# A nanobody against a cytochrome b5 heme-binding domain-containing protein

The nanobody covers a patch of helices, strands and loops on its target, a cytochrome b5 heme-binding domain-containing protein, where hydrophobic side chains lie among polar and charged ones. All structures and outcomes here come from computational prediction, and none is measured.

Target sequence: MTARPSVTATDEPRSIDRFTPDSRVSPRAVHVFTHSSTMSNQYSVADVAKHKDESNGMWIIVDSGVYDITNFLDEHPGGPKILKRMAGKDSSKQFWKYHNEKVLEKYGDKLKVGTVKEQAKL

Starting binder: QVQLVESGGGLVRPGGSLRLSCAASGSLSKNAVMGWYRQAPGKQRELVARILSLNSTVYADSVKGRFTISRDNAKNAVYLQMNSLKPEDTAVYYCNAGEFRRGDDDYWGQGTQVTVSS

Folding the sequences together gives this model.
């Protein structure tokens, strides 16, 4: 008997009210227990900026998510050029201009490396 | 057509180490994302570690600092070094490889049992 596991476990299901990744997401994310086995790598904007070419890896930011698109360049339906241009940068505006949340759900799971670290402001 | 074959599971005492290996046979894309999942009895399967490129890996919080995923691109193989093992790590561990061109088609190994018991 071959056991084929489901792929629905261990993603970030409840902290994402898909409609609110805008400027108001932070207060709600703090209040809820969501402690199934989760992944919580955090990167500063400066950390992501180092990942702007193939030798260092190509990463982009979409909202709070950080995505490694290095091995996705040749698989991207819109071509590699826009991804290379956005590498190391916040591409939220460009992403939402051309995509909806289902695109991020479909490809983001395989590409997500973490979230943007909240920077202390003082 | 791709087959994933895991090895390296077994019985180990708490604090011990194991190294899992997964070799892909067939024509797996070099752009595929590879990783390890696990499923304990009575629980849903969970992601343990994923390697997206040479410069990025992702770990579940429960294994961070104890487990290390690595990939040998020449062999199309992925490894999971598991140190400081705990009874809570007891599970069947599955190798996974995901390609982009075939929609949601992931490849899964049959699993290898890891048992951590005093």
């Amino acid at each position: 008997m071959t056991a084929r596991p489901s792929v629905t476990a261990t993603d970030e299901p409840r902290s994402i009210d898909r409609f609110t990744p805008d400027s108001r997401v932070s207060p709600r994310a703090v209040h809820v227990f969501t402690h199934s086995s989760t992944m919580s790598n955090q990167y500063s904007v400066a950390d992501v900026a180092k990942h702007k070419d193939e030798s260092n890896g190509m990463w982009i930011i979409v909202d709070s998510g950080v995505y490694d698109i290095t091995n996705f360049l040749d698989e991207h339906p819109g071509g590699p050029k826009i991804l290379k241009r956005m590498a190391g940068k916040d591409s939220s505006k460009q992403f939402w201009k051309y995509h909806n949340e289902k695109v991020l759900e479909k490809y983001g799971d395989k590409l997500k490396v973490g979230t943007v670290k909240e920077q202390a402001k003082l | 057509q791709v087959q994933l074959v895991e090895s390296g599971g077994g019985l180990v005492r708490p604090g011990g180490s194991l190294r899992l290996s997964c070799a892909a046979s067939g024509s797996l894309s070099k752009n595929a994302v590879m990783g390890w999942y696990r499923q304990a009895p009575g629980k849903q399967r969970e992601l343990v570690a994923r390697i997206l490129s040479l410069n990025s890996t992702v770990y579940a919080d429960s294994v961070k600092g104890r487990f290390t995923i690595s990939r040998d691109n020449a062999k199309n193989a992925v490894y999971l070094q598991m140190n400081s093992l705990k009874p809570e790590d007891t599970a069947v561990y599955y190798c996974n490889a995901g390609e982009f061109r075939r929609g949601d088609d992931d490849y899964w190994g049959q699993g290898t049992q890891v048992t951590v018991s005093s």

Numbering is sequential along each chain, without an antibody scheme. Initially, the binder's CDR1 loop meets target Asn71, Glu75 and Lys110, CDR2 lies around target Asp68, Leu111 and Val113, and CDR3 reaches target Phe72, Tyr107 and Lys110.

1. It would seem that serine in place of binder Asn55, with phenylalanine in place of Gly98, leaves predicted affinity higher. Ser55 gives up a hydrogen bond to the target backbone and only grazes target Asn56. Where glycine hardly reached target Lys110, Phe98 rests against both it and Tyr107. The ring may bury enough surface to offset the lost bond, though neither substitution is tested alone. The pose shifts, and both are carried forward.

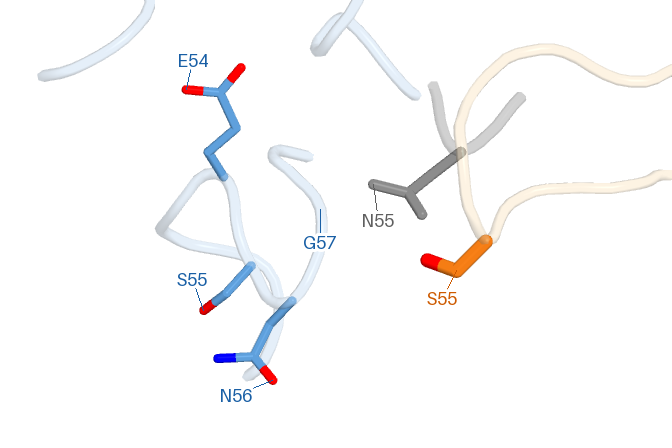
Serine in place of binder Asn55 near target Ser55, Asn56 and Gly57, with the old side chain gray, the new orange and target residues blue. Each close-up shows one of several predicted models, with close polar atoms joined by dashes; the text follows the consensus of the predictions, so the two can differ.

2. Tryptophan in place of Val33 and aspartate in place of Arg50 in the binder: predicted to bind far more poorly than the best design so far. Val33 brushed target Lys110 and Leu111, while Arg50 formed a salt bridge with target Asp109 and hydrogen-bonded to its backbone. The mutant cannot be placed reliably, so crowding by tryptophan and repulsion between aspartates remain conjectures. Neither is kept.

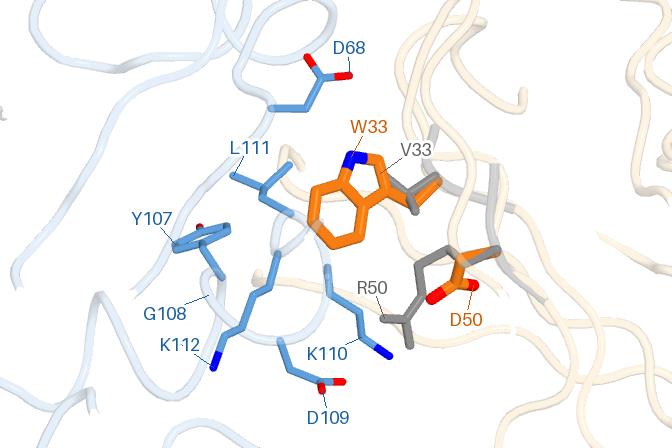
Tryptophan and aspartate in place of binder Val33 and Arg50, overlaid on the earlier pose near target Asp109, Lys110 and Leu111.

3. Owing to valine in place of binder Ser29 and lysine in place of Phe100, the modelled complex weakens greatly. Val29 loses a faint contact with target Glu75. Lys100 still lies against target Phe72, Glu75 and Tyr107 but misses Leu111, and binder Asn31 loses its hydrogen bond to target Glu75. A flexible, charged chain probably fills this largely hydrophobic site less well than a ring. The pair is dropped.

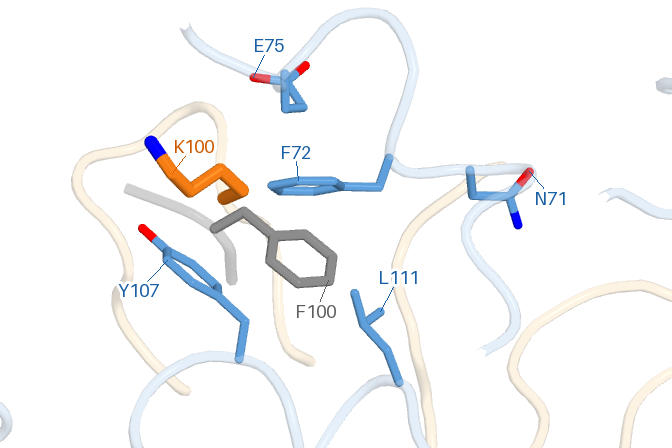
Lysine in place of binder Phe100, among target Phe72, Glu75, Tyr107 and Leu111.

4. Here is what glutamine in place of both Ser53 and Gly103 does to this binder: it lowers predicted affinity. Ser53 hydrogen-bonded to target Asp68 and sat against Thr70, whereas Gln53 merely skims target Asn71. Binder Leu52 also loses its backbone hydrogen bond to that asparagine. Position 103 has no lasting contact either way, which suggests that glutamine's length at 53 is the problem. Neither substitution stays.

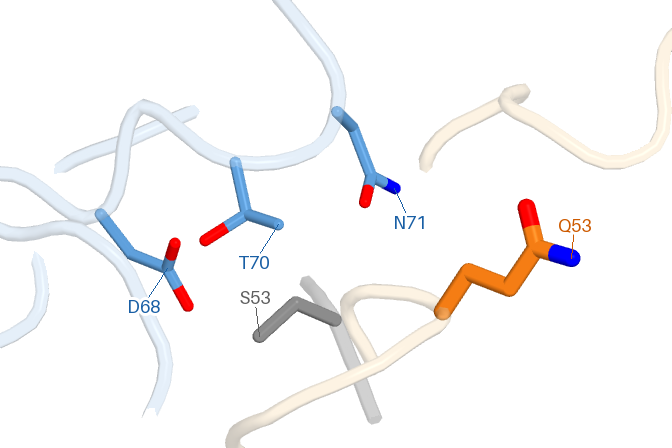
Glutamine in place of binder Ser53, beside target Asp68, Thr70 and Asn71.

5. Glutamate in place of binder Asp106 appears to have little effect on predicted binding. Either acid forms a salt bridge with target Lys110, whose flexibility presumably accommodates the extra length. The pose shifts and binder Asn31 loses its hydrogen bond to target Glu75, without evident cost. Asp106 is retained.

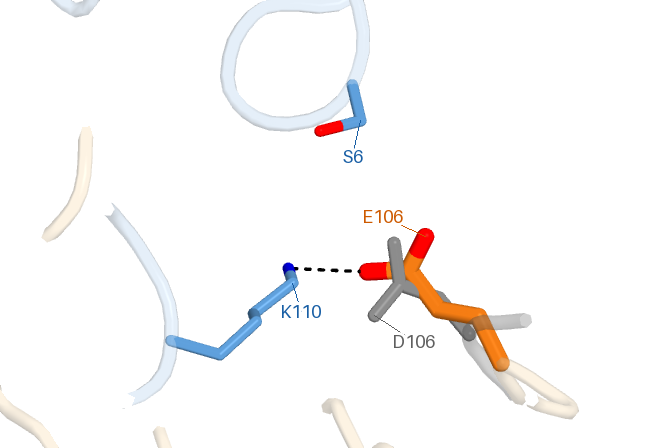
Glutamate in place of binder Asp106 near target Lys110, with the old binder overlaid on the new pose.

6. It would seem that isoleucine in place of binder Ser53, with histidine in place of Phe100, leaves computed affinity far lower. No dependable arrangement of the complex emerges, so only the old contacts offer clues. Isoleucine lacks the hydroxyl that served target Asp68, and histidine brings a smaller, more polar ring to target Phe72, Tyr107 and Leu111. Either could be responsible, and both are discarded.

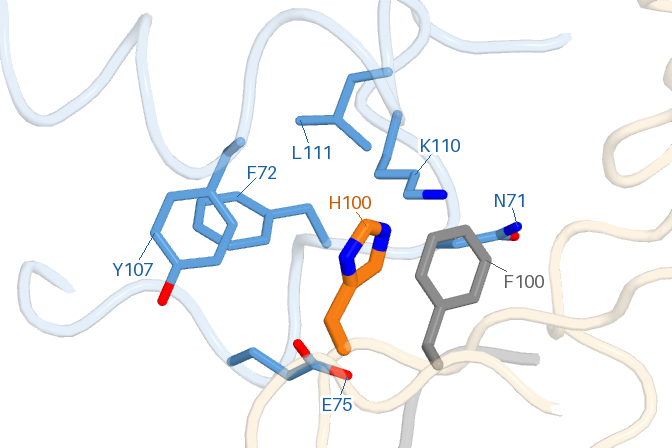
Histidine in place of binder Phe100, with target Phe72, Glu75, Tyr107 and Leu111.

7. Isoleucine in place of Leu52 in the binder: predicted to bind better than the best design so far. Both side chains nestle against target Asp68, Leu111 and Val113. Hydrogen bonds from this position's backbone to target Asn71, and from binder Asn31 to target Glu75, disappear, so the contacts do not explain the gain. Branching nearer the backbone may simply fit better. Ile52 is carried forward.

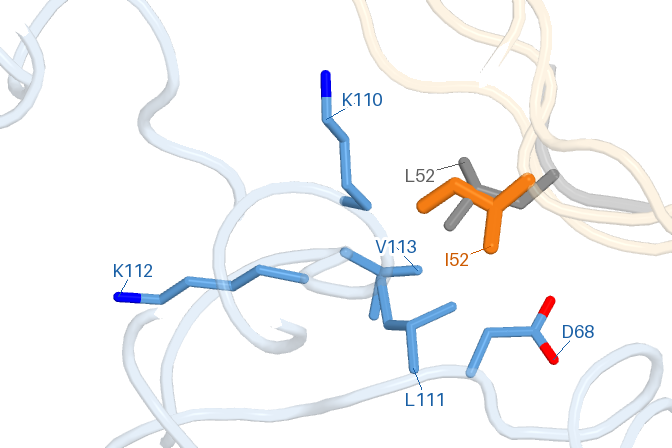
Isoleucine in place of binder Leu52 near target Asp68, Leu111 and Val113, with the old binder overlaid.

8. With lysine in place of binder Asn31, the modelled complex stays about as strong as before. In a shifted pose, Lys31 keeps the contact with target Asn71 and adds a salt bridge to target Asp74. Such pairs often yield little, because both charges must shed water and lysine loses mobility, and that may apply here. Asn31 remains.

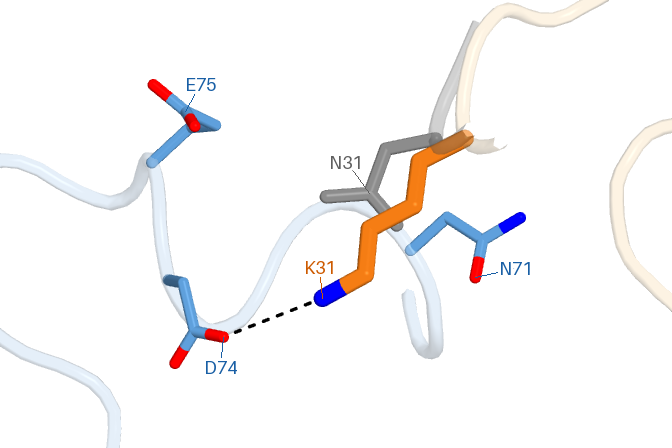
Lysine in place of binder Asn31, near target Asn71, Asp74 and Glu75.

9. Here is what asparagine in place of Ile52 and tyrosine in place of Ser55 do to this binder: they lower predicted affinity sharply. Asn52 hydrogen-bonds to target Asp68 but abandons Leu111 and Val113, while Tyr55 loses serine's light contacts. The binder moves, its Ser53 releasing target Asp68 and its Ser56 leaving target Trp59. Lost hydrophobic burial and tyrosine's bulk could both contribute. Neither is adopted.

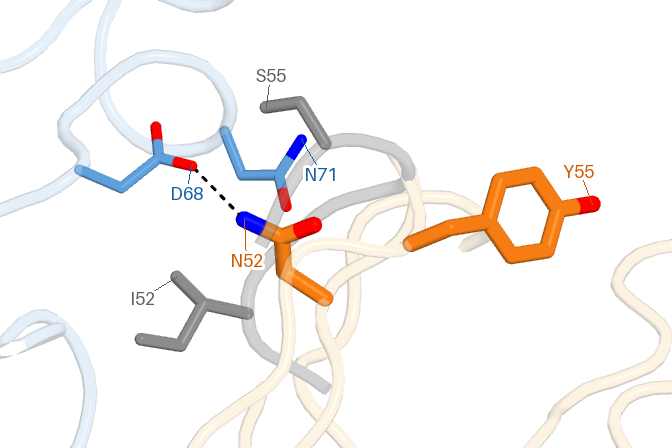
Asparagine and tyrosine in place of binder Ile52 and Ser55 near target Asp68 and Asn71, with the old binder overlaid.

10. Lysine in place of both binder Asn31 and Arg101 appears to leave predicted binding essentially unchanged. The pose shifts, Lys31 again pairs with target Asp74, and Lys101 settles against target Glu75, which arginine scarcely reached. Closer contact with these acids seems to offer no net benefit, and the pair is set aside.

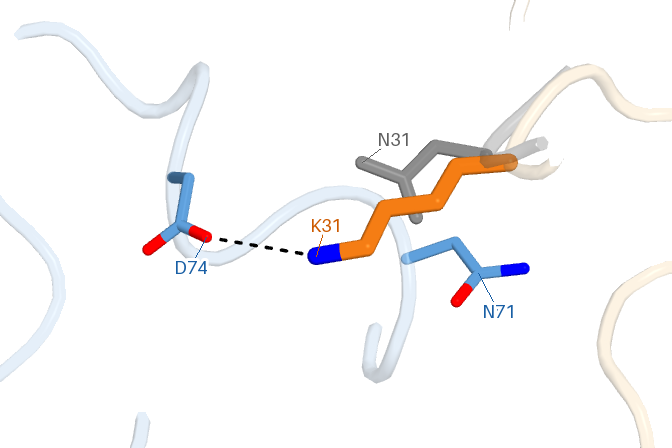
Lysine in place of binder Asn31 near target Asn71 and Asp74, with the old binder overlaid.

11. It would seem that isoleucine in place of binder Val33, with arginine in place of Asp104, leaves expected affinity about where it was. As the pose adjusts, Ile33 meets target Lys110 more fully than valine did. Arg104 stays against target Lys106 and adds contact with Tyr107, including a hydrogen bond. Placing a positive charge beside that lysine may cancel these gains. Neither is carried forward.

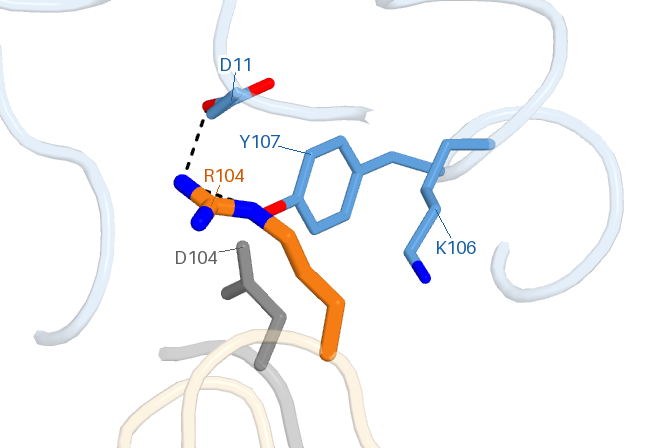
Arginine in place of binder Asp104, with target Lys106 and Tyr107.

12. Lysine in place of Asn31 and aspartate in place of Glu99 in the binder: predicted to be on par with the best design so far. The salt bridge from Lys31 to target Asp74 recurs, and neither acid at 99 engages the target consistently. A shift brings binder Phe100 against target Asn71, apparently to little effect. Both substitutions are left behind.

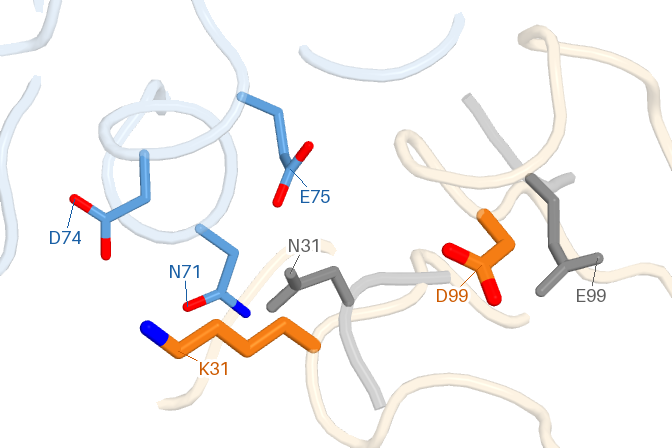
Lysine and aspartate in place of binder Asn31 and Glu99, with target Asn71, Asp74 and Glu75.

13. Owing to alanine in place of binder Ser55 and threonine in place of Ser56, the modelled complex strengthens. Ala55 trades scattered light contacts for a firmer one with target Asn56. Thr56 preserves serine's contacts, including the hydrogen bond to target Asp68, while adding a hydrogen bond to target Trp59 and reaching Val113. The shifted pose also brings binder Asn31 into a backbone hydrogen bond with target Asn71. Threonine's hydroxyl and methyl plausibly suit this mixed surface, but the credit belongs to the pair, and both are kept.

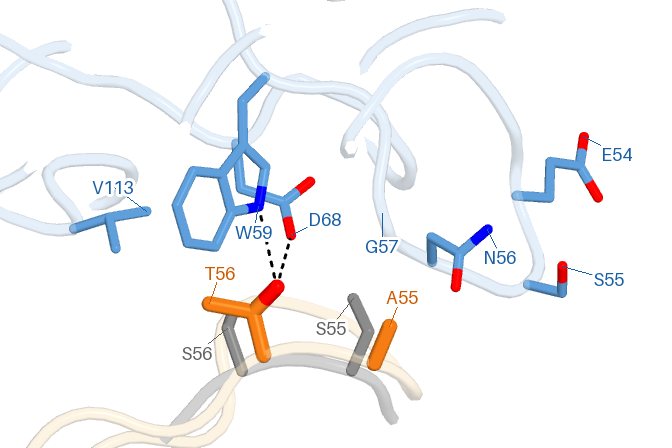
Alanine and threonine in place of binder Ser55 and Ser56, beside target Asn56, Trp59, Asp68 and Val113.

14. Here is what glutamine in place of Val33 and asparagine in place of Asp106 do to this binder: they lower computed affinity. Gln33 gains a hydrogen bond to the backbone of target Lys110, but neutral Asn106 forfeits the salt bridge to that lysine. The pose changes, separating binder Ile52 from target Val113 and binder Phe98 from target Tyr107. These losses probably outweigh the new bond, and the mutant is dropped.

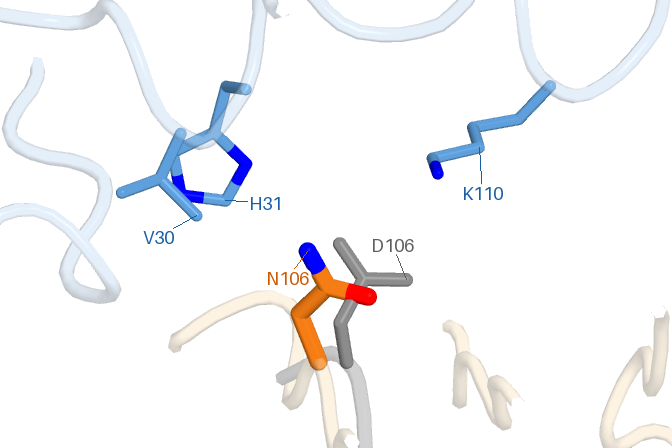
Asparagine in place of binder Asp106, with target Val30, His31 and Lys110.

15. Proline in place of binder Ser53 appears to impair predicted binding severely. Serine hydrogen-bonded to target Asp68 and lay against Thr70, but the mutant's position on the target is too uncertain to assign contacts. Proline removes the hydroxyl and the backbone amide hydrogen and constrains the loop, any of which could matter. Ser53 stays.

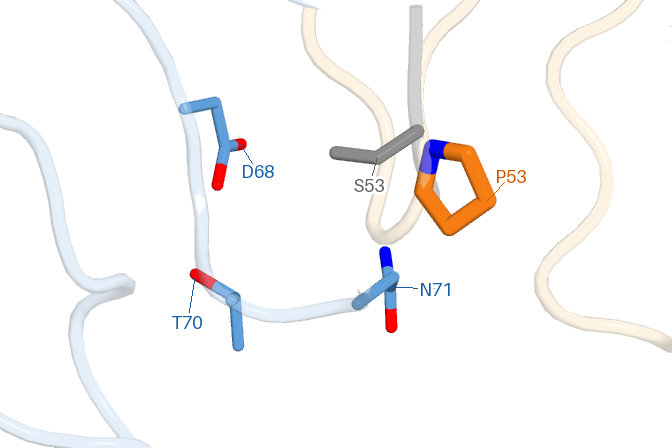
Proline in place of binder Ser53, with target Asp68, Thr70 and Asn71.

16. It would seem that tryptophan in place of binder Ile52 leaves predicted affinity much lower. Trp52 retains target Asp68 and Val113 and reaches Lys110 and Lys112, but loses Leu111. In the altered pose, binder Ser53 parts from target Asp68 and Thr70 and bonds to Asn71 instead. The large ring probably displaces the loop, costing more than its new contacts return. Ile52 is retained.

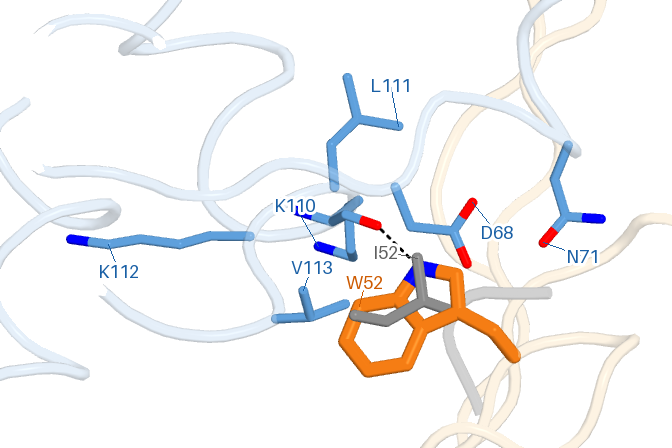
Tryptophan in place of binder Ile52, among target Asp68, Lys110, Leu111 and Val113.

The overall best design is mutant 13, predicted to bind far better than the starting binder, with a confidently modelled interface. It carries isoleucine in place of Leu52, alanine in place of Asn55, threonine in place of Ser56 and phenylalanine in place of Gly98.

Final binder: QVQLVESGGGLVRPGGSLRLSCAASGSLSKNAVMGWYRQAPGKQRELVARIISLATTVYADSVKGRFTISRDNAKNAVYLQMNSLKPEDTAVYYCNAFEFRRGDDDYWGQGTQVTVSS

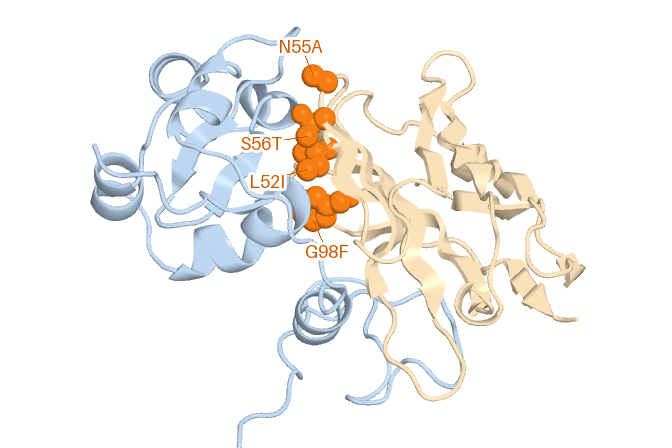
The whole final complex, with the target pale blue, the binder pale orange and side chains that differ from the start as orange spheres.

Against this target, the predictions favor a closely fitted CDR2. Binder position 52 does best with a medium-sized hydrophobic side chain, isoleucine, over target Leu111 and Val113. Small hydroxyl-bearing residues, binder Ser53 and Thr56, supply hydrogen bonds to target Asp68, with a small residue such as alanine at 55. In CDR3 they favor phenylalanine at 98 against target Tyr107 and Lys110, phenylalanine at 100 against target Phe72 and Leu111, and either acid at 106 for target Lys110. The preferences at 52 and 53 have support from single substitutions, while the others rest mainly on pairs.

The predictions argue against tryptophan at binder position 52 and proline at 53. Less directly, they discourage a polar residue at 52, larger residues at 53 or 55, lysine or histidine at 100, and removing the charge of Asp106 or reversing that of Arg50. Binder position 33 appears to accept valine or isoleucine, with glutamine and tryptophan suspect. An added salt bridge to target Asp74 brings no predicted gain, and new contacts are a poor trade when they pull binder Ser53 away from target Asp68.